# Substitutions at the interface of a nanobody with an anti-sigma factor antagonist

The surface that the nanobody covers on its target, an anti-sigma factor antagonist from Micrococcales, is formed by two helical segments and their adjoining loops. Isoleucine, valine and alanine side chains make a hydrophobic patch there, accompanied by acidic residues and accessible backbone. All structures and outcomes described here come from computational modelling, and none has been tested in the laboratory.

Target sequence: MAADESGGIALRERTDASVVEVWGEIDVAMRSQAGAALATLLQRDLPVVVDMSGVTFMDSTGIAFLVQLASIGRAEGLAVTMVDPPAAVAEVLDIIGIAEIFDREPAAV

Starting nanobody sequence: QLQLVESGGGLVQAGGSMRLSCAASRNIDFFLVGWHRQAPGKQRELVAKIERTETDYADSVKGRFTISRDNTKNTVYLQMNSLKVEDTAVYYCAALNWDTLKWYWGQGTQVTVSS

Computed backbone of the complex, before any changes:
Amino acid sequence: MAADESGGIALRERTDASVVEVWGEIDVAMRSQAGAALATLLQRDLPVVVDMSGVTFMDSTGIAFLVQLASIGRAEGLAVTMVDPPAAVAEVLDIIGIAEIFDREPAAV
Amino acid sequence: QLQLVESGGGLVQAGGSMRLSCAASRNIDFFLVGWHRQAPGKQRELVAKIERTETDYADSVKGRFTISRDNTKNTVYLQMNSLKVEDTAVYYCAALNWDTLKWYWGQGTQVTVSS
Repeated sequence: MAADESGGIALRERTDASVVEVWGEIDVAMRSQAGAALATLLQRDLPVVVDMSGVTFMDSTGIAFLVQLASIGRAEGLAVTMVDPPAAVAEVLDIIGIAEIFDREPAAV
Repeated sequence: QLQLVESGGGLVQAGGSMRLSCAASRNIDFFLVGWHRQAPGKQRELVAKIERTETDYADSVKGRFTISRDNTKNTVYLQMNSLKVEDTAVYYCAALNWDTLKWYWGQGTQVTVSS
């Protein structure tokens, strides 16, 4: 493995939330990291914050991760907040109809 | 790279029916295709989508609207029945290529429902 990776997905534990940090170029190389994050946030059963402020590129692997996260949030009743997604990612989520699941105020009803 | 052209919009009385067409310049069998609408002063919203044979609808149009496709004509349709004044909007066709994550929008077609 090269000394540096071009991107990553990592979960940072906070007392009140699971913060999923996503940065750099997200592709198939991050599949294992994505799976680990999903497993951890499921066990913690806390609100999830997806911080995408560091993302520079995302392919279908990254989108699938976000779809899985949306599905878990809906099924488990976990609040999921998305922070600073790239415009291209936001547009894809809007077209596929799941952007509203990641709204900043999911419990505002 | 992909052109989408909507047609079929116009003026219709409440309770009436209308069919929109979204013609694609090439094969879209593997695309997710959706109809979105935007009323004046409102955010654009997904109305219906189709991916292969799977369809999904916004709650506000379930039972009244039907999305379908004809792959031999590279065309996706939105059949709108029991139209309401609230359905008045510009309707846009959108397509997403899952392999490349590129997306495409048509120019829109106006649907006006009069009471």

Numbering is sequential along each chain and follows no antibody convention. In the starting model, the nanobody's third binding loop, CDR3, lays Leu96, Trp98, Leu101 and Trp103 across the patch. Leu32 of CDR1 and Lys49 of CDR2 meet target Ile96, while framework residues His36, Leu46 and Trp105 lie along target Glu91, Ile95 and Gly97. Every substitution is in the nanobody, and each mutant is built from the running best and compared with it.

(1) With serine in place of Leu101 in CDR3, the mutant is predicted to bind about as tightly as the starting design. Leucine rests against target Asp59, Ser60 and Ile63, whereas serine meets target Ala64 and Val67 because the nanobody docks differently. The tie therefore does not show that serine suits the original site, and the substitution is not kept.

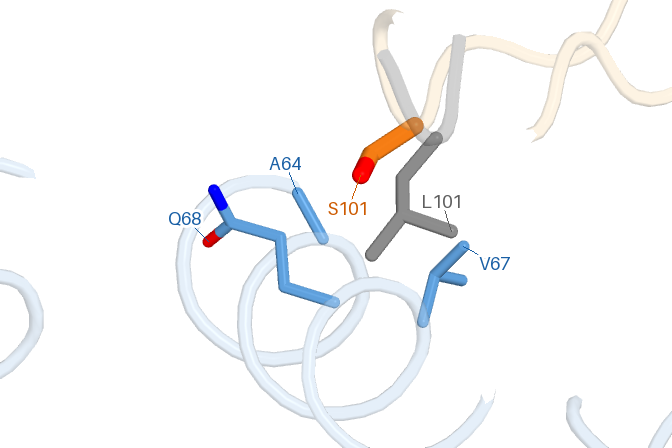
Serine (orange) in place of Leu101 (gray) beside target Ala64, Val67 and Gln68 (blue), with the old binder overlaid on the new pose. Only one of the repeated predictions is pictured each time, with dashes for its possible hydrogen bonds; some don't hold up in repeat predictions, and the text doesn't count them.

(2) Arginine in place of Trp103, also in CDR3, gives a mutant that is predicted to bind much more weakly. Tryptophan covers target Ala88, Glu91, Val92 and Ile95 along one helix, and with arginine the model finds no reliable placement. Although Glu91 offers an opposite charge, its nonpolar neighbours probably make this a poor site for a charged group.

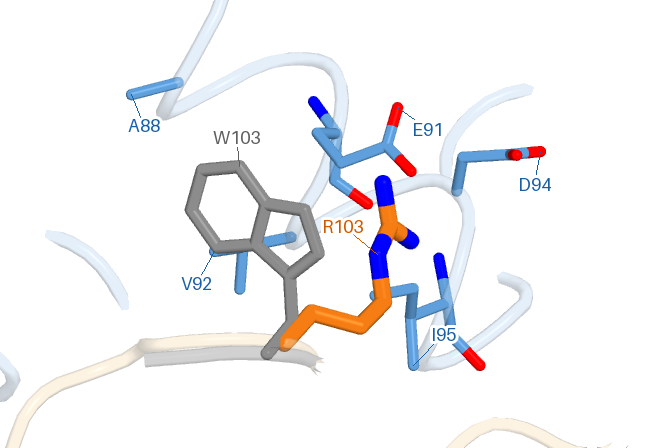
Arginine in place of Trp103, overlaid on the earlier pose beside target Ala88, Glu91, Val92 and Ile95.

(3) The mutant with valine in place of Trp103 is predicted to bind about as tightly as the running best, which it does not displace. Valine touches target Glu91 and Ile95 but misses Ala88 and Val92. Meanwhile, binder Leu32 gains packing against target Ile95, and binder Lys49 against target Ile96, which may compensate. A large ring is apparently not essential here.

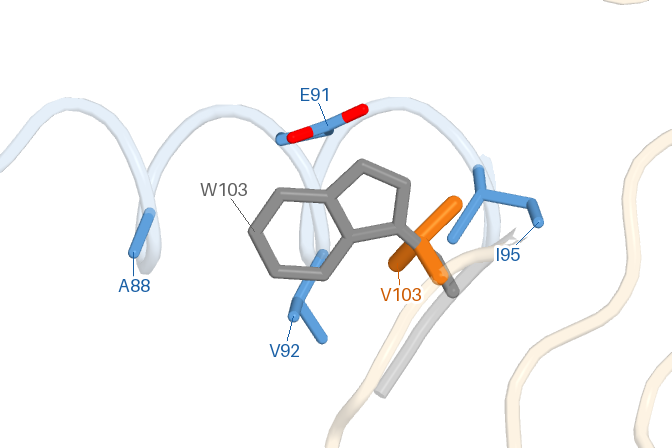
Valine in place of Trp103, with target Ala88, Glu91, Val92 and Ile95.

(4) With histidine in place of Leu96 and glutamine in place of Trp103, the nanobody is predicted to bind far more weakly. Both original CDR3 side chains lie against target Val92, and the mutant has no dependable docking arrangement. Polar groups plausibly cover this hydrophobic helix face poorly, though the share due to each substitution is unknown.

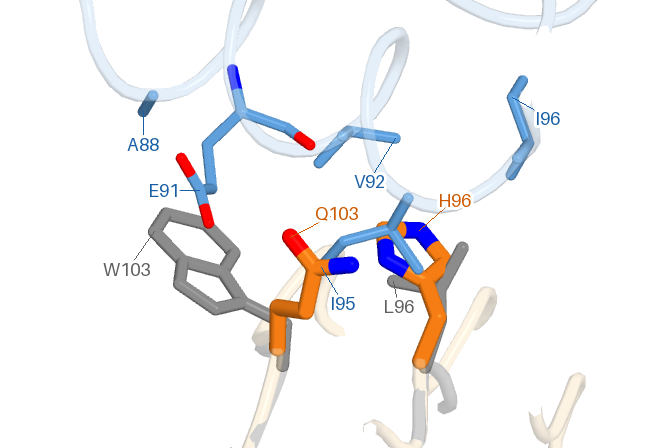
Histidine in place of Leu96 and glutamine in place of Trp103, overlaid on the earlier pose near target Glu91, Val92 and Ile95.

(5) Tryptophan in place of Leu101 yields a mutant that is predicted to bind more weakly. Leucine fits where the loop bearing target Asp59 enters the helix bearing Ser60 and Ile63, but the mutant cannot be positioned with confidence. The rigid indole ring may be too bulky for that junction.

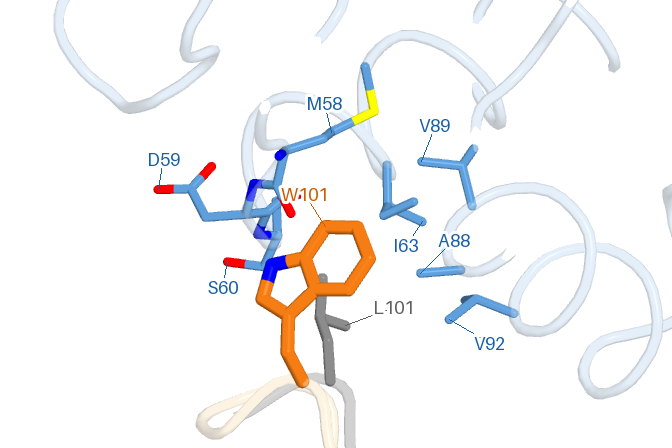
Tryptophan in place of Leu101, overlaid on the earlier pose near target Asp59, Ser60, Ile63 and Val92.

(6) Carrying glutamine in place of Leu32 and isoleucine in place of Leu101, the mutant is predicted to bind much more weakly. The CDR1 leucine originally touches target Ile96, and the CDR3 leucine target Asp59, Ser60 and Ile63. No convincing complex emerges after the change. Added polarity at position 32, branching nearer the backbone at 101, or both could be responsible.

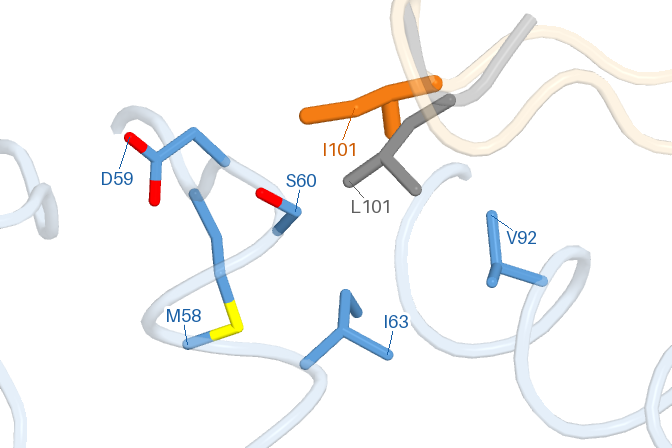
Isoleucine in place of Leu101, overlaid on the earlier pose beside target Asp59, Ser60 and Ile63.

(7) When tryptophan stands in place of Lys49 in CDR2, the nanobody is predicted to bind far more weakly. Lysine donates a hydrogen bond to the backbone of target Ile96, whereas the mutant's placement is uncertain. A slender, flexible chain ending in an amine can probably reach that backbone in a way a broad ring cannot.

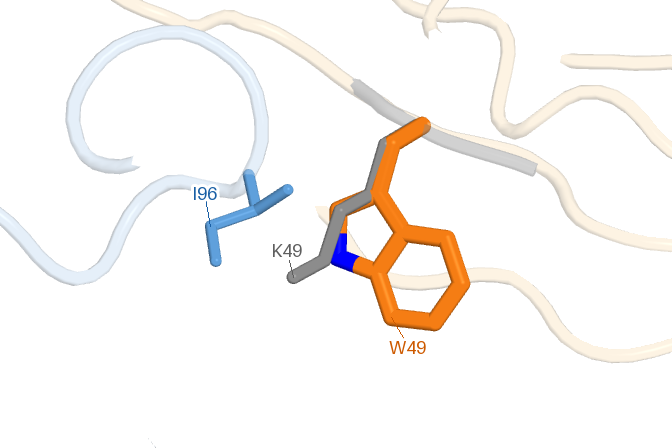
Tryptophan in place of Lys49, overlaid on the earlier pose next to target Ile96.

(8) Tyrosine in place of Leu32, together with aspartate in place of Lys49, gives a mutant that is predicted to bind much more weakly. Both original residues engage target Ile96, and the new contacts cannot be assigned reliably. Aspartate cannot donate lysine's hydrogen bond and tyrosine may crowd the site, but these effects are not separated.

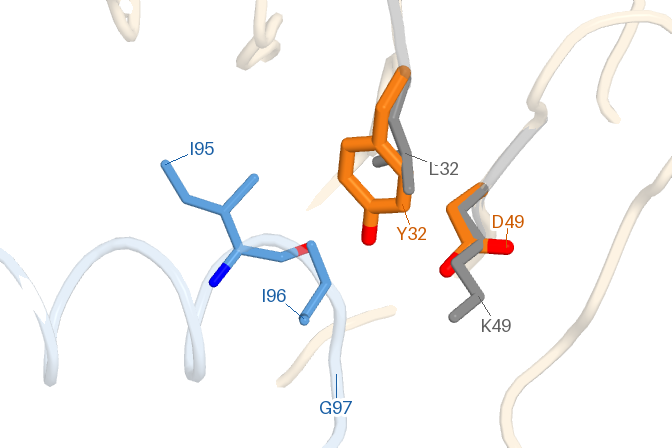
Tyrosine in place of Leu32 and aspartate in place of Lys49, overlaid on the earlier pose with target Ile95, Ile96 and Gly97.

(9) The mutant with tryptophan in place of Leu32 and leucine in place of Trp103 is predicted to bind more weakly. It adds bulk where the binder meets target Ile96 and removes bulk over target Ala88 and Val92, leaving the docking in doubt. Since both new residues are hydrophobic, shape seems to matter as well, though neither can be blamed alone.

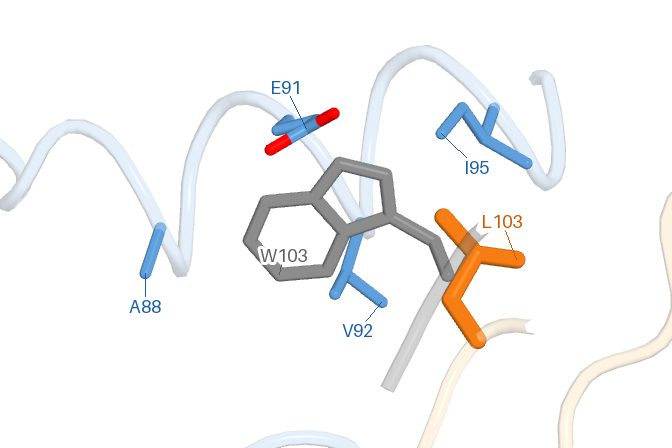
Leucine in place of Trp103, with target Ala88, Glu91, Val92 and Ile95.

(10) With asparagine in place of Leu101 and arginine in place of Trp103, the nanobody is predicted to bind far more weakly. The original pair spans both target helices, from Ile63 across to Ile95, and the mutant adopts no trustworthy arrangement. Arginine alone brings a large loss in mutant 2, so little can be inferred about asparagine.

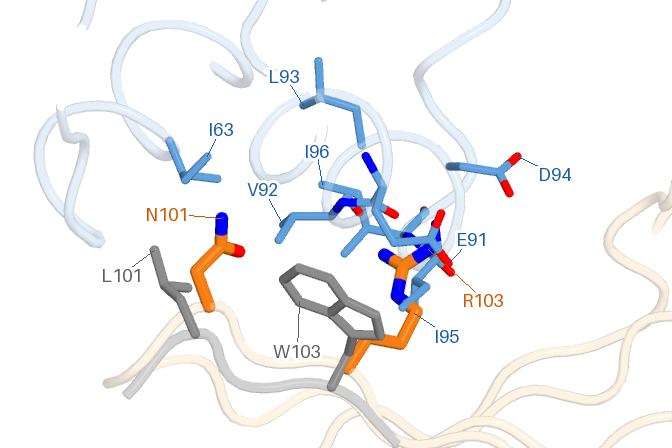
Asparagine in place of Leu101 and arginine in place of Trp103, overlaid on the earlier pose near target Ile63, Glu91, Val92 and Ile95.

(11) Tyrosine in place of Trp103 gives a mutant that is predicted to bind more tightly. Like tryptophan, tyrosine lies against target Ala88, Glu91, Val92 and Ile95, and binder Ala94 in CDR3 now reaches target Ile95 too. The smaller ring may preserve coverage of the helix while letting its neighbour approach. This mutant becomes the running best, and Tyr103 is carried forward.

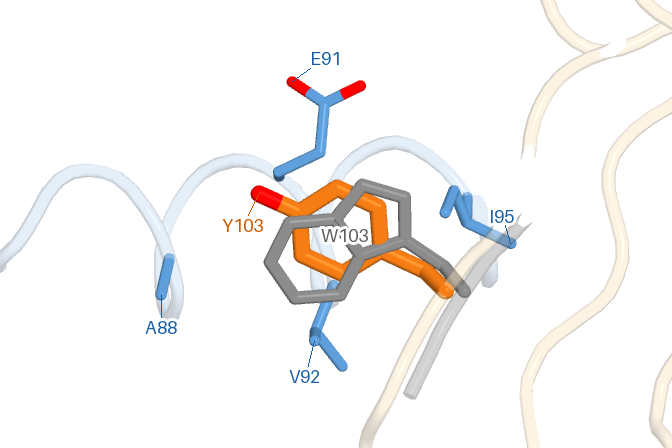
Tyrosine in place of Trp103, with target Ala88, Glu91, Val92 and Ile95.

(12) The mutant with tyrosine in place of Leu101 is predicted to bind much more weakly than the new running best. Leucine's packing against target Asp59, Ser60 and Ile63 gives way to a complex that cannot be modelled with confidence. Together with mutant 5, this suggests that the junction accommodates aromatic rings poorly.

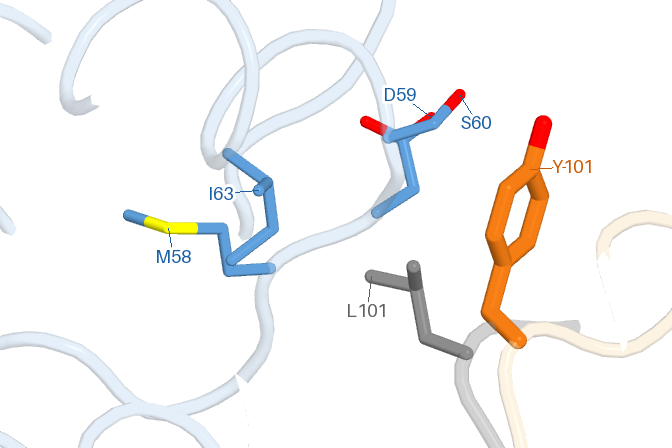
Tyrosine in place of Leu101, overlaid on the earlier pose beside target Met58, Asp59, Ser60 and Ile63.

(13) With methionine in place of Leu101, the nanobody is predicted to bind more tightly. Methionine stays against target Asp59 and Ser60 but exchanges Ile63 for Val92, and binder Trp98 gains contact with target Ser60. An unbranched, flexible chain may bridge the two helices more easily than leucine does. Met101 joins Tyr103 in the running best.

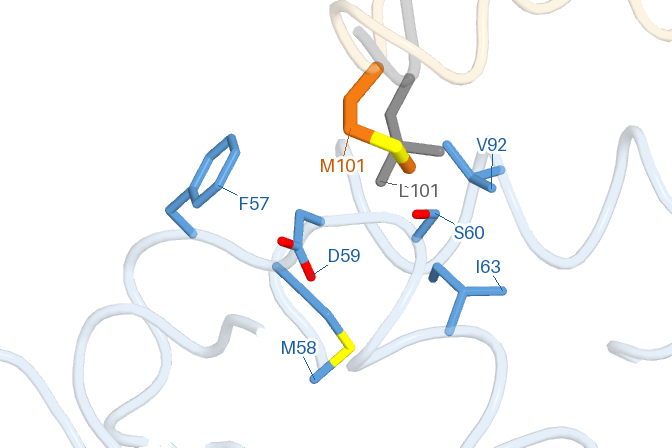
Methionine in place of Leu101, with target Asp59, Ser60, Ile63 and Val92.

(14) Glutamate in place of Lys49 and isoleucine in place of Leu96 produce a mutant that is predicted to bind far more weakly. Lysine bonds to the backbone of target Ile96 and leucine touches target Val92, but their replacements have no well-defined position on the target. Losing the lysine is a plausible cause, given mutant 7, although isoleucine may contribute.

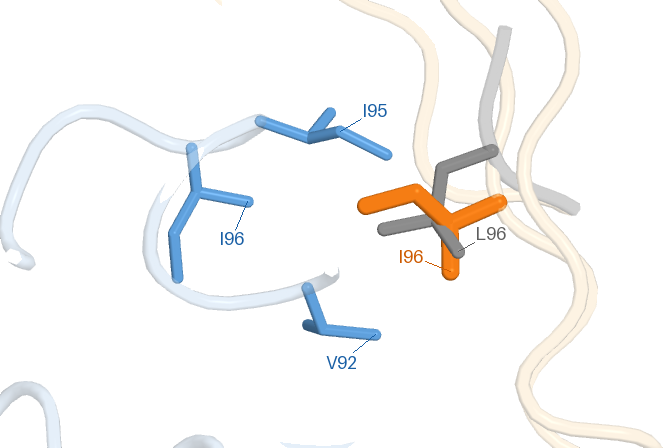
Isoleucine in place of binder Leu96, with target Val92, Ile95 and Ile96.

(15) When leucine stands in place of Lys49, the nanobody is predicted to bind much more weakly. Leucine's side chain cannot form the hydrogen bond to the backbone of target Ile96, and the model settles on no credible complex. Hydrocarbon alone seems insufficient here, even beside a hydrophobic target residue, which points to the importance of lysine's amine and reach.

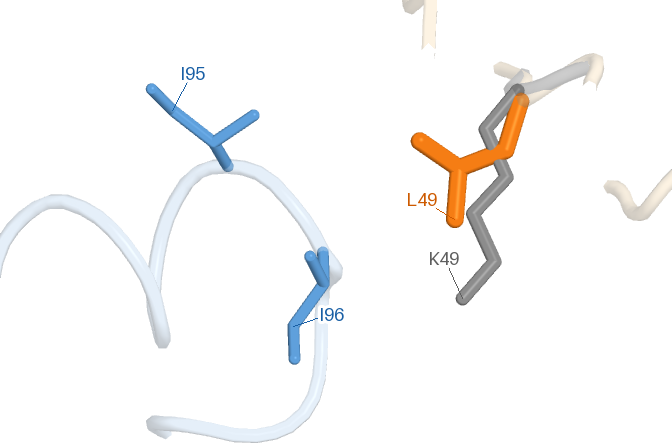
Leucine in place of Lys49, overlaid on the earlier pose beside target Ile95 and Ile96.

(16) Leucine in place of Tyr103 yields a mutant that is predicted to bind far more weakly. In the running best, tyrosine touches target Ala88, Glu91 and Ile95, and leucine trades Ala88 for Val92. Elsewhere, binder Arg44 loses its salt bridge with target Glu91, and binder Leu32 and Trp98 part from target Ile96 and Ile63, respectively. These scattered losses apparently outweigh new packing of binder Leu46 against target Ile95 and binder Met101 against target Ile63.

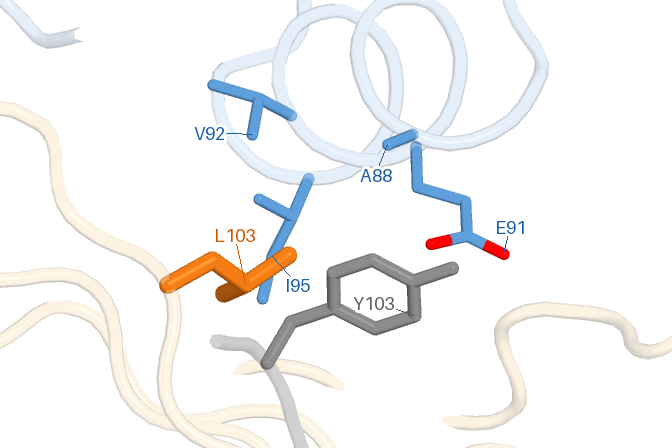
Leucine in place of Tyr103, with target Ala88, Glu91, Val92 and Ile95.

(17) The mutant with valine in place of Tyr103 is predicted to bind more weakly. Valine also trades target Ala88 for Val92, and binder Met101 gains target Ile63, but target Glu91 loses its salt bridge with binder Arg44 and its packing with binder Trp105. Binder Leu32 and Trp98 keep their contacts, perhaps explaining why valine costs less than leucine. Valine's tie in mutant 3 is consistent with this, since the comparison there is with tryptophan.

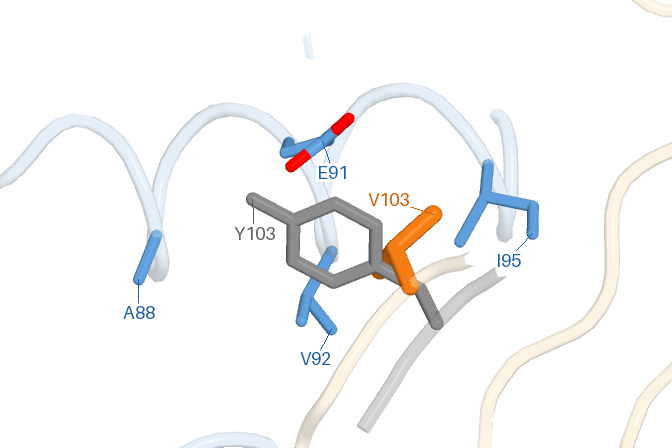
Valine in place of Tyr103, with target Ala88, Glu91, Val92 and Ile95.

(18) With valine in place of Ala94 and tryptophan in place of Tyr103, the nanobody is predicted to bind more tightly. Valine maintains alanine's contact with target Ile95, and tryptophan adds target Val92 to the surface tyrosine covers. Binder Trp98 also gains target Val92, while binder Trp105 loses packing against target Glu91. Since tyrosine outranks tryptophan in mutant 11, the preference may depend on neighbours, or valine may outweigh a cost of tryptophan. Neither substitution is isolated here, and both are kept.

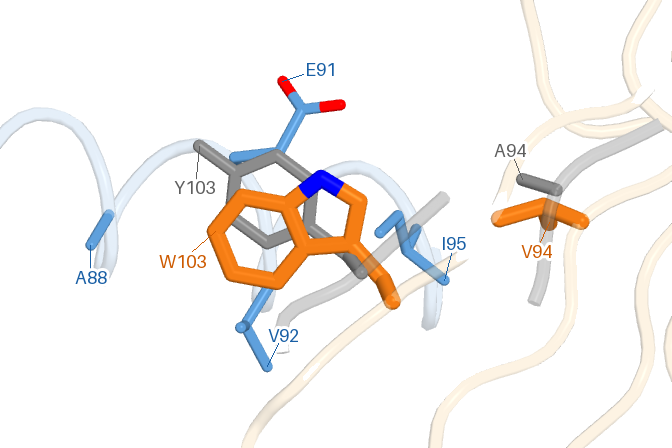
Valine in place of Ala94 and tryptophan in place of Tyr103, with target Ala88, Glu91, Val92 and Ile95.

Mutant 18 is the best design overall. Its interface is modelled with confidence, and it is predicted to bind far more tightly than the starting nanobody. Because position 103 returns to tryptophan, it differs from the start only by valine in place of Ala94 and methionine in place of Leu101.

Final nanobody sequence: QLQLVESGGGLVQAGGSMRLSCAASRNIDFFLVGWHRQAPGKQRELVAKIERTETDYADSVKGRFTISRDNTKNTVYLQMNSLKVEDTAVYYCVALNWDTMKWYWGQGTQVTVSS

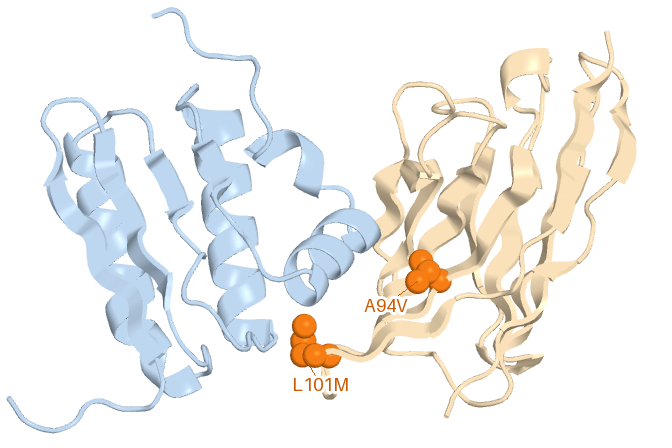
The whole final complex, with the target pale blue, the binder pale orange, and binder Val94 and Met101 as orange spheres.

Against this target, the predictions favor closely fitted nonpolar side chains over the helices, supported by specific polar bonds. Binder Leu32, Val94 and Leu96 cover target Ile96, Ile95 and Val92, respectively, and binder Trp98 spans both helices. Lysine is favored at binder position 49, where it bonds to the backbone of target Ile96. The framework adds further polar contacts in the final model, although no mutant tests them directly: Arg44 forms salt bridges with target Glu91 and Asp94, His36 bonds to the backbone of target Ile95, and Trp105 bonds to target Glu91.

At binder position 101 the predictions favor flexible methionine, and at 103 an aromatic ring that reaches target Ala88, either tyrosine alongside binder Ala94 or tryptophan alongside Val94. They disfavor replacing Lys49, placing a large ring at 101, and using arginine or leucine at 103. Polar or bulky replacements for Leu32, and histidine or isoleucine for Leu96, also warrant caution, though that evidence comes only from paired substitutions.